# Changing a nanobody against a DUF1659 domain-containing protein

The target is a DUF1659 domain-containing protein from Bacillota: MALSSTTIATDLVLVMDNGVGASGQVLTKARKYGAVKTTAVNNDIYAVAQIISGLQDQSLVAVQRKDTVEIENF

The starting nanobody, numbered sequentially along its chain: QVQLQESGGGLVQAGGSLRLSCAASGSTSGIAIMGWYRQAPGKLRELVAAIDSSGGTGYADSVKGRFTISRDNAKNTVYLQMNSLKAEDTAVYYCNALTEERGLYDLYWGQGTQVTVSS

This is the structural model for those sequences.
Amino acid sequence: MALSSTTIATDLVLVMDNGVGASGQVLTKARKYGAVKTTAVNNDIYAVAQIISGLQDQSLVAVQRKDTVEIENF
Amino acid sequence: QVQLQESGGGLVQAGGSLRLSCAASGSTSGIAIMGWYRQAPGKLRELVAAIDSSGGTGYADSVKGRFTISRDNAKNTVYLQMNSLKAEDTAVYYCNALTEERGLYDLYWGQGTQVTVSS
């Protein structure tokens, strides 16, 4: 008996610069762009975020990957 | 699968020009964005220029006004015209392609072409 986990989906979220708030704090906005292959490595996920953000007028603050993991008992 | 083949690299004197080409083959109908990255020794790979299927472009600040990305949709080929080259432009230049199909992104890289700018 062993528990196993499988990533069944990986979603791509880009966190963009959204200006400066009234107190001078940096504001951000996260936008979900879709999915990448669950086997995608972080270097390639970051490159995807860079090329997408490079075509927009917003600076990339952070990149998030949201993995959906299924846990099964065998 | 998408295969990418870069060409046009070489040795050039500062102030000179080169034109890089990247031909895509294979399952090319899903290509949404193509671009050029570069990596100098000891540095991280950086985005240089990108072009989408509608002809929208983006450039790194360090190359604006000197480099121009363009594409030939009939040939699935992207070009990088590099003018007013400087020593700091010396790097391996990589083509990449971002495919999108029903919200699923996938990324493909070429093998790279060396650009060397001598002073």
């Amino acid at each position: 008996m062993a528990l196993s986990s499988t990533t069944i989906a990986t979603d791509l979220v880009l966190v963009m610069d959204n200006g400066v708030g009234a107190s001078g704090q940096v504001l951000t906005k996260a936008r979900k762009y879709g999915a990448v292959k669950t086997t995608a490595v972080n270097n390639d996920i970051y490159a995807v975020a860079q090329i997408i953000s490079g075509l927009q007028d917003q600076s990339l603050v952070a990149v998030q990957r949201k993995d959906t993991v299924e846990i099964e008992n065998f | 699968q998408v295969q990418l083949q870069e060409s046009g690299g070489g040795l050039v004197q500062a102030g000179g020009s080169l034109r890089l080409s990247c031909a895509a083959s294979g399952s090319t109908s899903g290509i949404a964005i193509m671009g050029w990255y570069r990596q100098a020794p000891g540095k991280l790979r950086e985005l240089v220029a990108a072009i989408d299927s509608s002809g929208g472009t983006g450039y790194a600040d360090s190359v604006k006004g000197r480099f121009t990305i363009s594409r030939d949709n009939a040939k699935n080929t992207v070009y990088l015209q590099m003018n007013s080259l400087k020593a700091e432009d010396t790097a391996v230049y990589y083509c990449n392609a971002l495919t999108e199909e029903r919200g699923l992104y996938d990324l493909y890289w070429g093998q790279g072409t060396q650009v060397t700018v001598s002073s």

Every structure and outcome here is a computed prediction, with no laboratory measurement behind it.

## Mutant 1

The binder's Ile51, in CDR2, grazes target Leu55. Its Tyr105, in CDR3, lies against target Tyr33 and Gly34 and hydrogen-bonds to the Tyr33 backbone. Does changing isoleucine 51 to valine and tyrosine 105 to phenylalanine cost affinity?

No, predicted affinity is preserved, and the starting design remains the incumbent, the best so far. Val51 still grazes Leu55. Phe105 loses that hydrogen bond but keeps a backbone bond to target Ala35 and meets target Ile52, which binder Ile33 leaves. These trades may cancel.

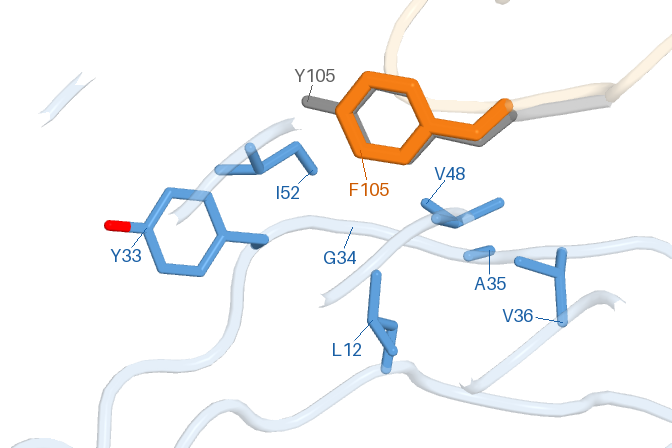
Tyrosine 105 to phenylalanine near target Tyr33, Ala35 and Ile52, with the old side chain gray, the new one orange and target residues blue. Dashes in these pictures mark polar contacts in a single prediction; some don't hold up in repeat predictions, and the text doesn't count them.

## Mutant 2

The binder's Gly58, in CDR2, only brushes the target's helical Gly54 and Leu55. Would you agree that glycine 58 to phenylalanine makes a better binder?

Yes, it is predicted to bind better and becomes the incumbent. Phe58 rests on both residues, probably covering surface that glycine leaves open. Binder Tyr37 gains a hydrogen bond to target Gln50 and Tyr105 reaches target Ile52, though binder Ile33 and Ala50 lose some packing.

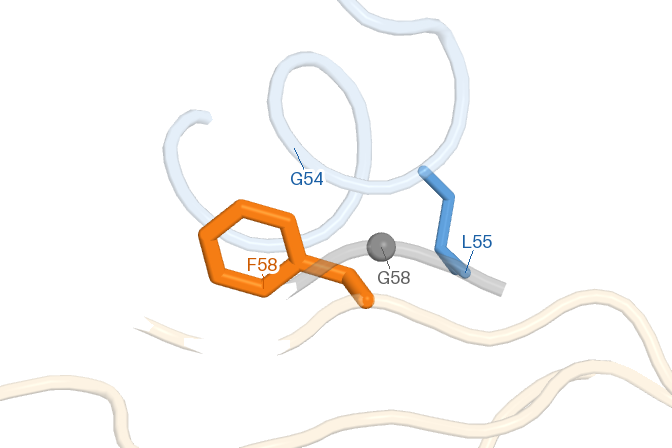
Glycine 58 to phenylalanine beside target Gly54 and Leu55.

## Mutant 3

The binder's Tyr105 now contacts target Tyr33, Gly34 and Ile52. Does binding rise after changing tyrosine 105 to phenylalanine alone?

No, predicted binding stays flat, and the incumbent stands. Phe105 keeps the Ala35 backbone bond and settles against target Val48 and Ile52, suggesting that the hydroxyl is dispensable.

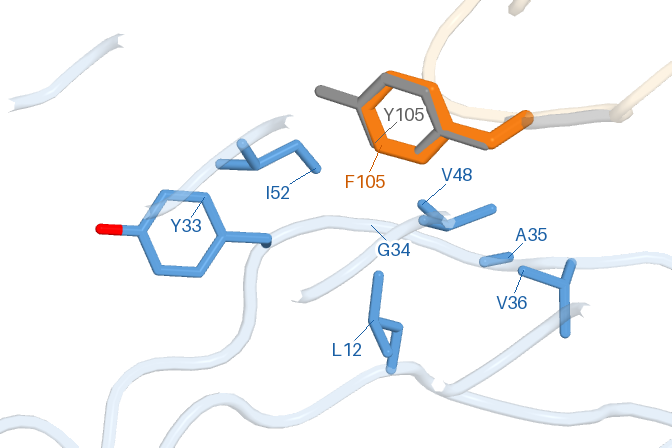
Tyrosine 105 to phenylalanine among target Tyr33, Ala35, Val48 and Ile52.

## Mutant 4

The binder's Leu104, in CDR3, sits against target Ala35 and Val36, where a strand runs into a loop. Is binding preserved, improved or reduced by leucine 104 to valine?

It is preserved in the prediction, and the change is not kept. Valine reaches the same residues, so leucine's extra length seems unnecessary.

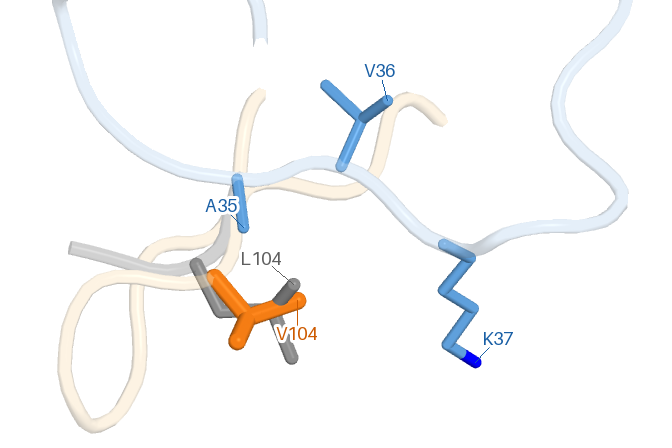
Leucine 104 to valine beside target Ala35, Val36 and Lys37.

## Mutant 5

In the binder's CDR3, Leu98 touches target Val48, Gly103 bonds backbone to backbone with target Ala35, and Tyr105 contacts target Tyr33, Gly34 and Ile52. Would leucine 98 to asparagine, glycine 103 to asparagine and tyrosine 105 to lysine compromise the binder's hold?

Yes, the predicted hold is far weaker, and the mutant is dropped. No reliable bound arrangement emerges. Polar groups may suit this oily surface poorly, or the loop may need glycine's flexibility; the effects cannot be separated.

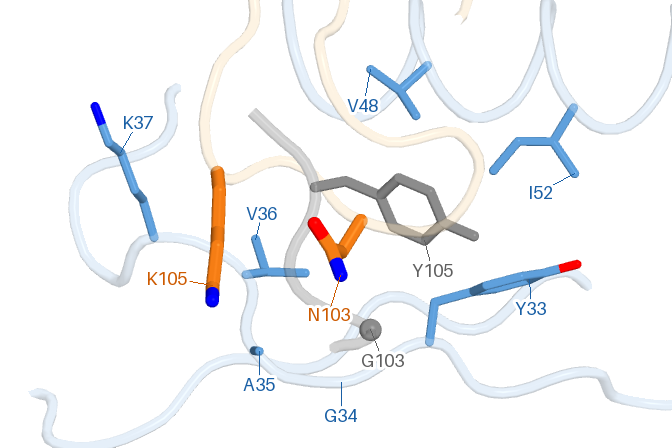
Tyrosine 105 to lysine and glycine 103 to asparagine near target Tyr33, Ala35 and Ile52.

## Mutant 6

The binder's Ala50, in CDR2, nestles against target Leu55. In which direction does alanine 50 to lysine push binding?

Predicted binding goes sharply downward, so alanine stays. The mutant cannot be placed with confidence. A long, charged side chain probably fits badly in this close, hydrophobic spot.

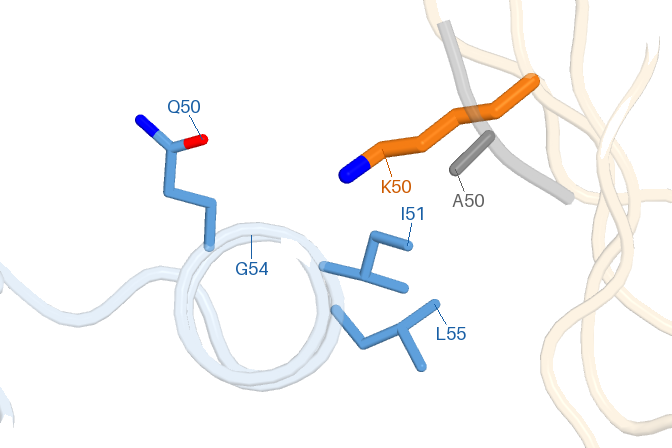
Alanine 50 to lysine near target Ile51 and Leu55.

## Mutant 7

The binder's Ile33, in CDR1, touches target Ile51 and Leu55; Leu98 touches target Val48; and Tyr105 touches target Tyr33, Gly34 and Ile52. Is affinity lost with isoleucine 33 to methionine, leucine 98 to valine and tyrosine 105 to phenylalanine?

No, predicted affinity rises, and all three changes enter the incumbent. Met33 adds target Ile52, Val98 keeps Val48, and Phe105 meets target Leu12, Tyr33, Val48 and Ile52. Binder Leu107 also reaches target Ala47. Fuller hydrophobic packing is a plausible reason. Phe105 alone was neutral, so the gain likely involves the other changes or the combination.

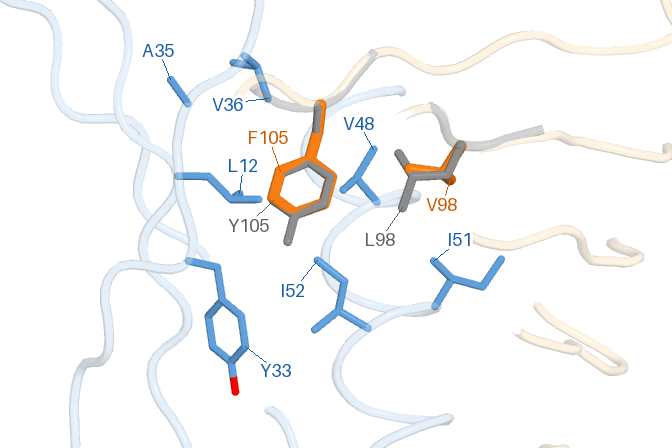
Tyrosine 105 to phenylalanine and leucine 98 to valine near target Leu12, Tyr33, Val48 and Ile52.

## Mutant 8

The binder's Ser54, in CDR2, has no lasting target contact, while Leu107, in CDR3, leans on the target's helical Asp44, Ala47 and Val48. Is it fair to say that serine 54 to aspartate with leucine 107 to proline binds better?

Yes, modelled binding improves, and both changes are carried forward. Asp54 also stays clear of the target, Pro107 keeps Asp44 and Val48 but not Ala47, and binder Phe105 leaves target Leu12. These contacts do not explain the gain. Proline might stiffen the loop, but neither change is tried alone.

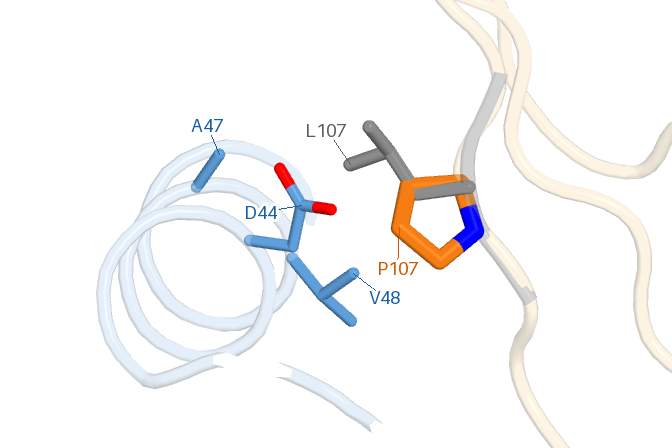
Leucine 107 to proline beside target Asp44, Ala47 and Val48.

## Mutant 9

The binder's Met33 spans target Ile51, Ile52 and Leu55; Leu104 touches target Ala35 and Val36; and Phe105 touches target Val48 and Ile52. Does binding rise after methionine 33 to valine, leucine 104 to arginine and phenylalanine 105 to tyrosine?

No, predicted binding falls steeply, and the incumbent stands. Val33 misses Ile52, Arg104 misses Val36, and Tyr105 trades Val48 for target Tyr33 and Gly34. Binder Asp106 loses its salt bridge to target Lys37. Thinner packing and a positive charge near that lysine may both contribute.

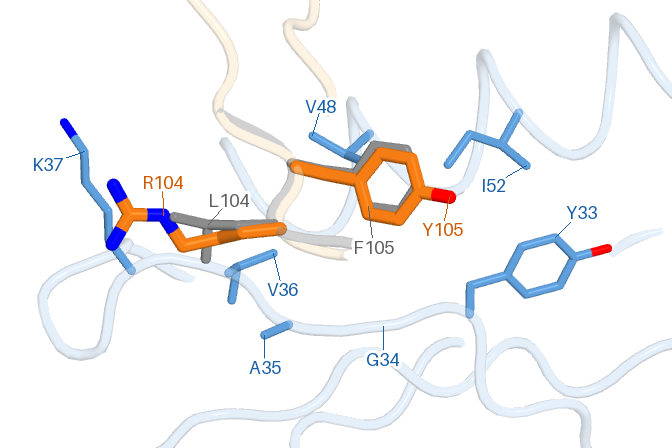
Phenylalanine 105 to tyrosine and leucine 104 to arginine near target Tyr33, Val36 and Lys37.

## Mutant 10

The binder's Asp52, in CDR2, lies against target Leu55. Does aspartate 52 to tryptophan preserve, improve or reduce binding?

It greatly reduces predicted binding, so aspartate stays. No dependable pose is found. The large ring may not fit, or aspartate may help shape CDR2.

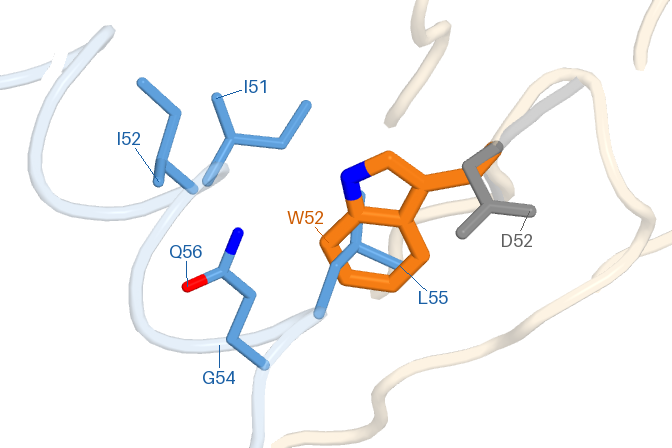
Aspartate 52 to tryptophan, laid onto the earlier design's pose, near target Ile51, Gly54 and Leu55.

## Mutant 11

The binder's Leu104 touches target Ala35 and Val36, close to Lys37. Would leucine 104 to glutamate loosen the binder's hold?

Probably not: the modelled hold is about the same, and leucine is retained. Glu104 gives up Ala35, keeps Val36 and forms a salt bridge with Lys37. The charge pairing may offset the lost packing.

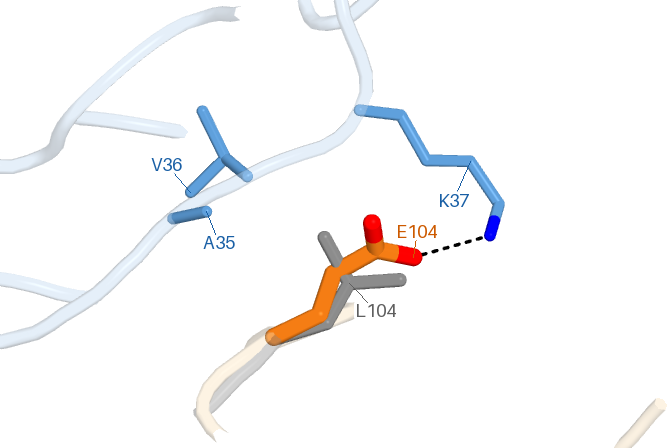
Leucine 104 to glutamate beside target Ala35, Val36 and Lys37.

## Mutant 12

The binder's Asp52 touches target Leu55, Phe105 touches target Val48 and Ile52 and bonds to the Ala35 backbone, and Pro107 touches target Asp44 and Val48. Which way do aspartate 52 to leucine, phenylalanine 105 to glutamine and proline 107 to phenylalanine push binding?

Far downward in the prediction, and none is kept. The binder shifts, putting Leu52 on target Val48, Gln105 on target Ile51 and Phe107 on target Leu55. Position 105 loses its backbone bond, and binder Met33, Leu47 and Ala50 lose contacts. The original fit seems disrupted, with no single change clearly responsible.

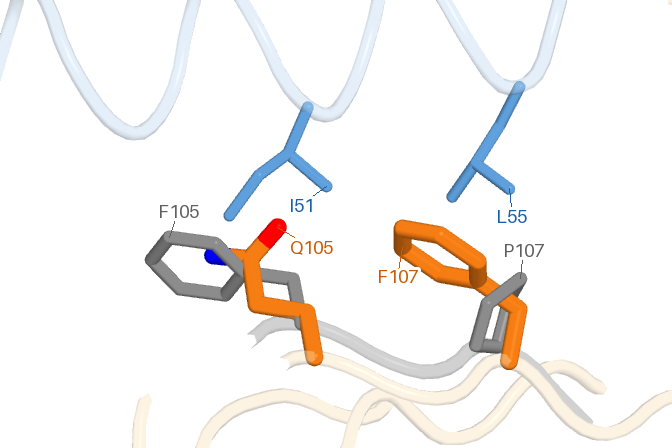
Phenylalanine 105 to glutamine and proline 107 to phenylalanine near target Ile51 and Leu55, with the old binder laid onto the new pose.

## Mutant 13

The binder's Phe58 covers target Gly54 and Leu55, and Asp106, in CDR3, forms a salt bridge with target Lys37. Do phenylalanine 58 to asparagine and aspartate 106 to tryptophan cost affinity?

Yes, much predicted affinity is lost, and the incumbent stands. Asn58 keeps its neighbors and adds a hydrogen bond to the Gly54 backbone. Trp106 touches Lys37 but cannot pair with its charge, making the lost salt bridge the likelier cause, though it is not isolated.

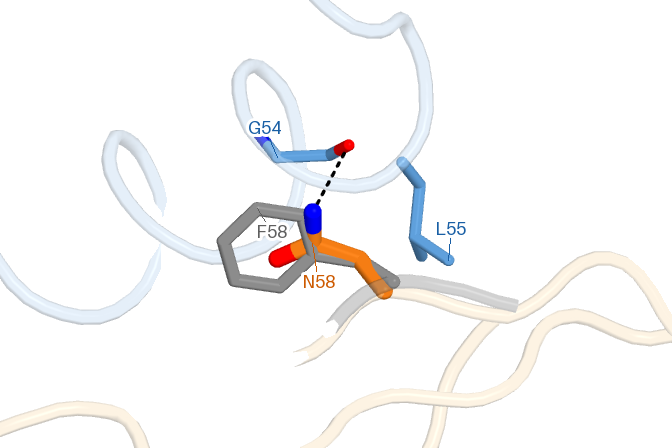
Phenylalanine 58 to asparagine beside target Gly54 and Leu55.

## Mutant 14

The binder's Asp52 meets target Leu55, Phe105 meets target Val48 and Ile52, and Asp106 pairs with target Lys37. Would you agree that aspartate 52 to tyrosine, phenylalanine 105 to valine and aspartate 106 to glycine make a better binder?

No, the mutant is predicted to bind far worse and is discarded. Its placement is uncertain. Added bulk at 52, a smaller side chain at 105 and the missing charge at 106 could each hurt.

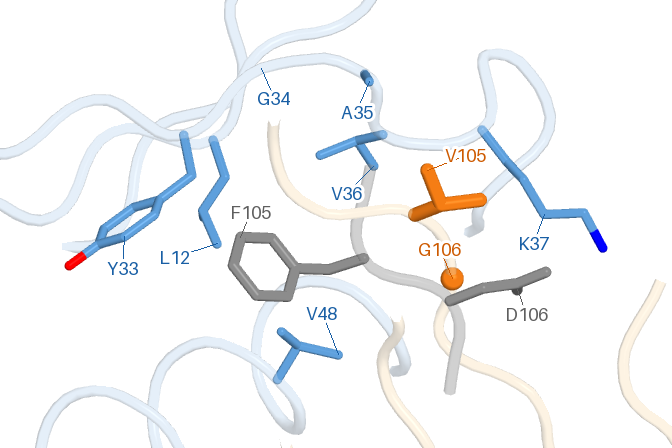
Phenylalanine 105 to valine and aspartate 106 to glycine near target Tyr33, Lys37 and Val48.

## Mutant 15

The binder's Thr57, in CDR2, skims target Leu55; Phe58 covers target Gly54 and Leu55; and Val98 touches target Val48. Does binding rise with threonine 57 to asparagine, phenylalanine 58 to alanine and valine 98 to phenylalanine?

No, computed binding drops heavily, and the changes are set aside. The new residues stay near their old partners, but the binder shifts. Its framework gains contacts with target Asn43 and Asp44, while Met33 loses target Ile52 and Leu55, and Tyr37 loses its hydrogen bond to the target's Ala47 backbone. Bulky Phe98 may displace the binder, although the other changes could contribute.

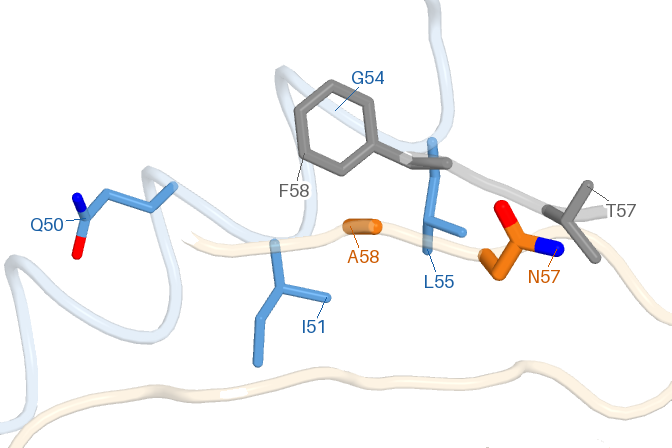
Phenylalanine 58 to alanine and threonine 57 to asparagine near target Ile51, Gly54 and Leu55.

## Mutant 16

The binder's Gly35, in CDR1, just reaches target Ile51; Asp106 pairs with target Lys37; and Pro107 rests on target Asp44 and Val48. Is binding preserved, improved or reduced by glycine 35 to tyrosine, aspartate 106 to arginine and proline 107 to glutamine?

It is severely reduced in the prediction, so the incumbent stands. No trustworthy complex emerges. Tyrosine may crowd the interface, arginine may repel Lys37, and glutamine may relax the loop.

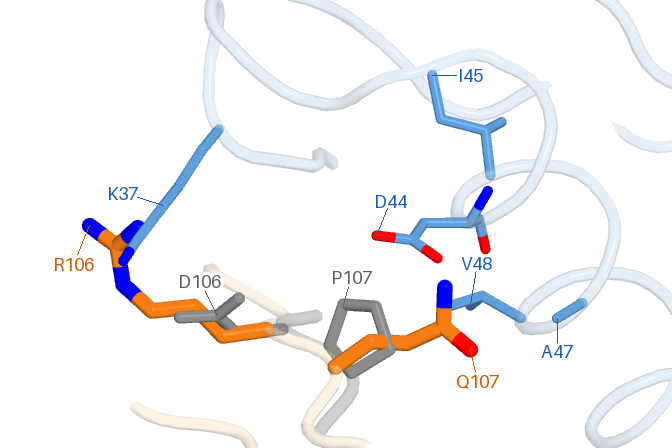
Proline 107 to glutamine and aspartate 106 to arginine, laid onto the earlier design's pose, near target Lys37, Asp44 and Val48.

## Mutant 17

The binder's Asp52 and Phe58 both touch target Leu55, and Phe58 also covers target Gly54. Would aspartate 52 to leucine and phenylalanine 58 to leucine compromise the hold?

Yes, the expected hold is much weaker, and neither change is kept. The binder docks differently, with Leu52 grazing target Val48 and Leu58 on target Tyr33 and Val36. Every mutant so far that replaces Asp52 fares badly, hinting at a role beyond simple packing.

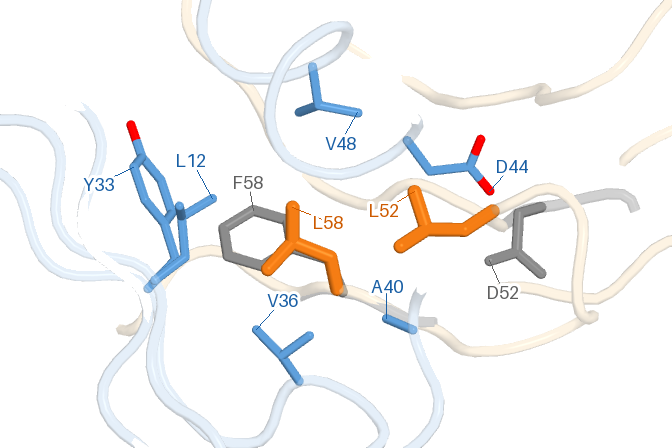
Phenylalanine 58 to leucine and aspartate 52 to leucine near target Tyr33, Val36 and Val48, with the old binder laid onto the new pose.

## Mutant 18

The binder's Phe58 lies over target Gly54 and Leu55. In which direction does phenylalanine 58 to serine push binding?

Neither way: predicted binding stays put, and phenylalanine remains. Ser58 touches both residues and hydrogen-bonds to the Gly54 backbone, perhaps making up for the lost ring.

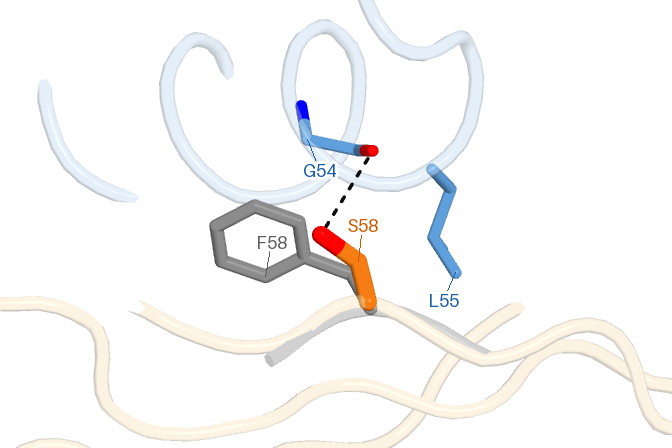
Phenylalanine 58 to serine beside target Gly54 and Leu55.

## What does this target want from a binder?

The best design is mutant 8, which carries Met33, Asp54, Phe58, Val98, Phe105 and Pro107. It has a confidently modelled interface and is predicted to bind far better than the start: QVQLQESGGGLVQAGGSLRLSCAASGSTSGIAMMGWYRQAPGKLRELVAAIDSDGGTFYADSVKGRFTISRDNAKNTVYLQMNSLKAEDTAVYYCNAVTEERGLFDPYWGQGTQVTVSS

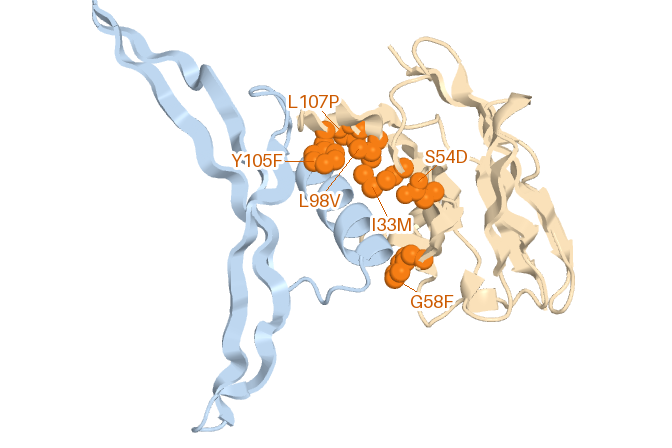
The whole final complex, with the target pale blue, the binder pale orange and side chains that differ from the start as orange spheres.

The predictions favor close hydrophobic cover of the target's helical Val48, Ile51, Ile52 and Leu55, supplied by binder Met33, Leu47, a small Ala50, Val98, Phe105 and Pro107. Binder Tyr37 and Trp109, never varied, add hydrogen bonds to the target's Ala47 backbone and Asp44. Position 58 does best with a side chain that engages target Gly54 and Leu55, whether phenylalanine or serine.

Along the target's strand and loop, the predictions favor backbone bonds from binder positions 103 and 105 to Ala35, an aromatic ring at 105, and an acidic residue at 106 facing Lys37. Position 104 accepts leucine, valine or glutamate.

They argue most directly against lysine at binder position 50 and tryptophan at 52, where aspartate is the safest choice. On evidence from combined changes only, they also discourage bulky rings at 35 and 98, nonaromatic residues at 105, losing Asp106, and placing positive charge near target Lys37.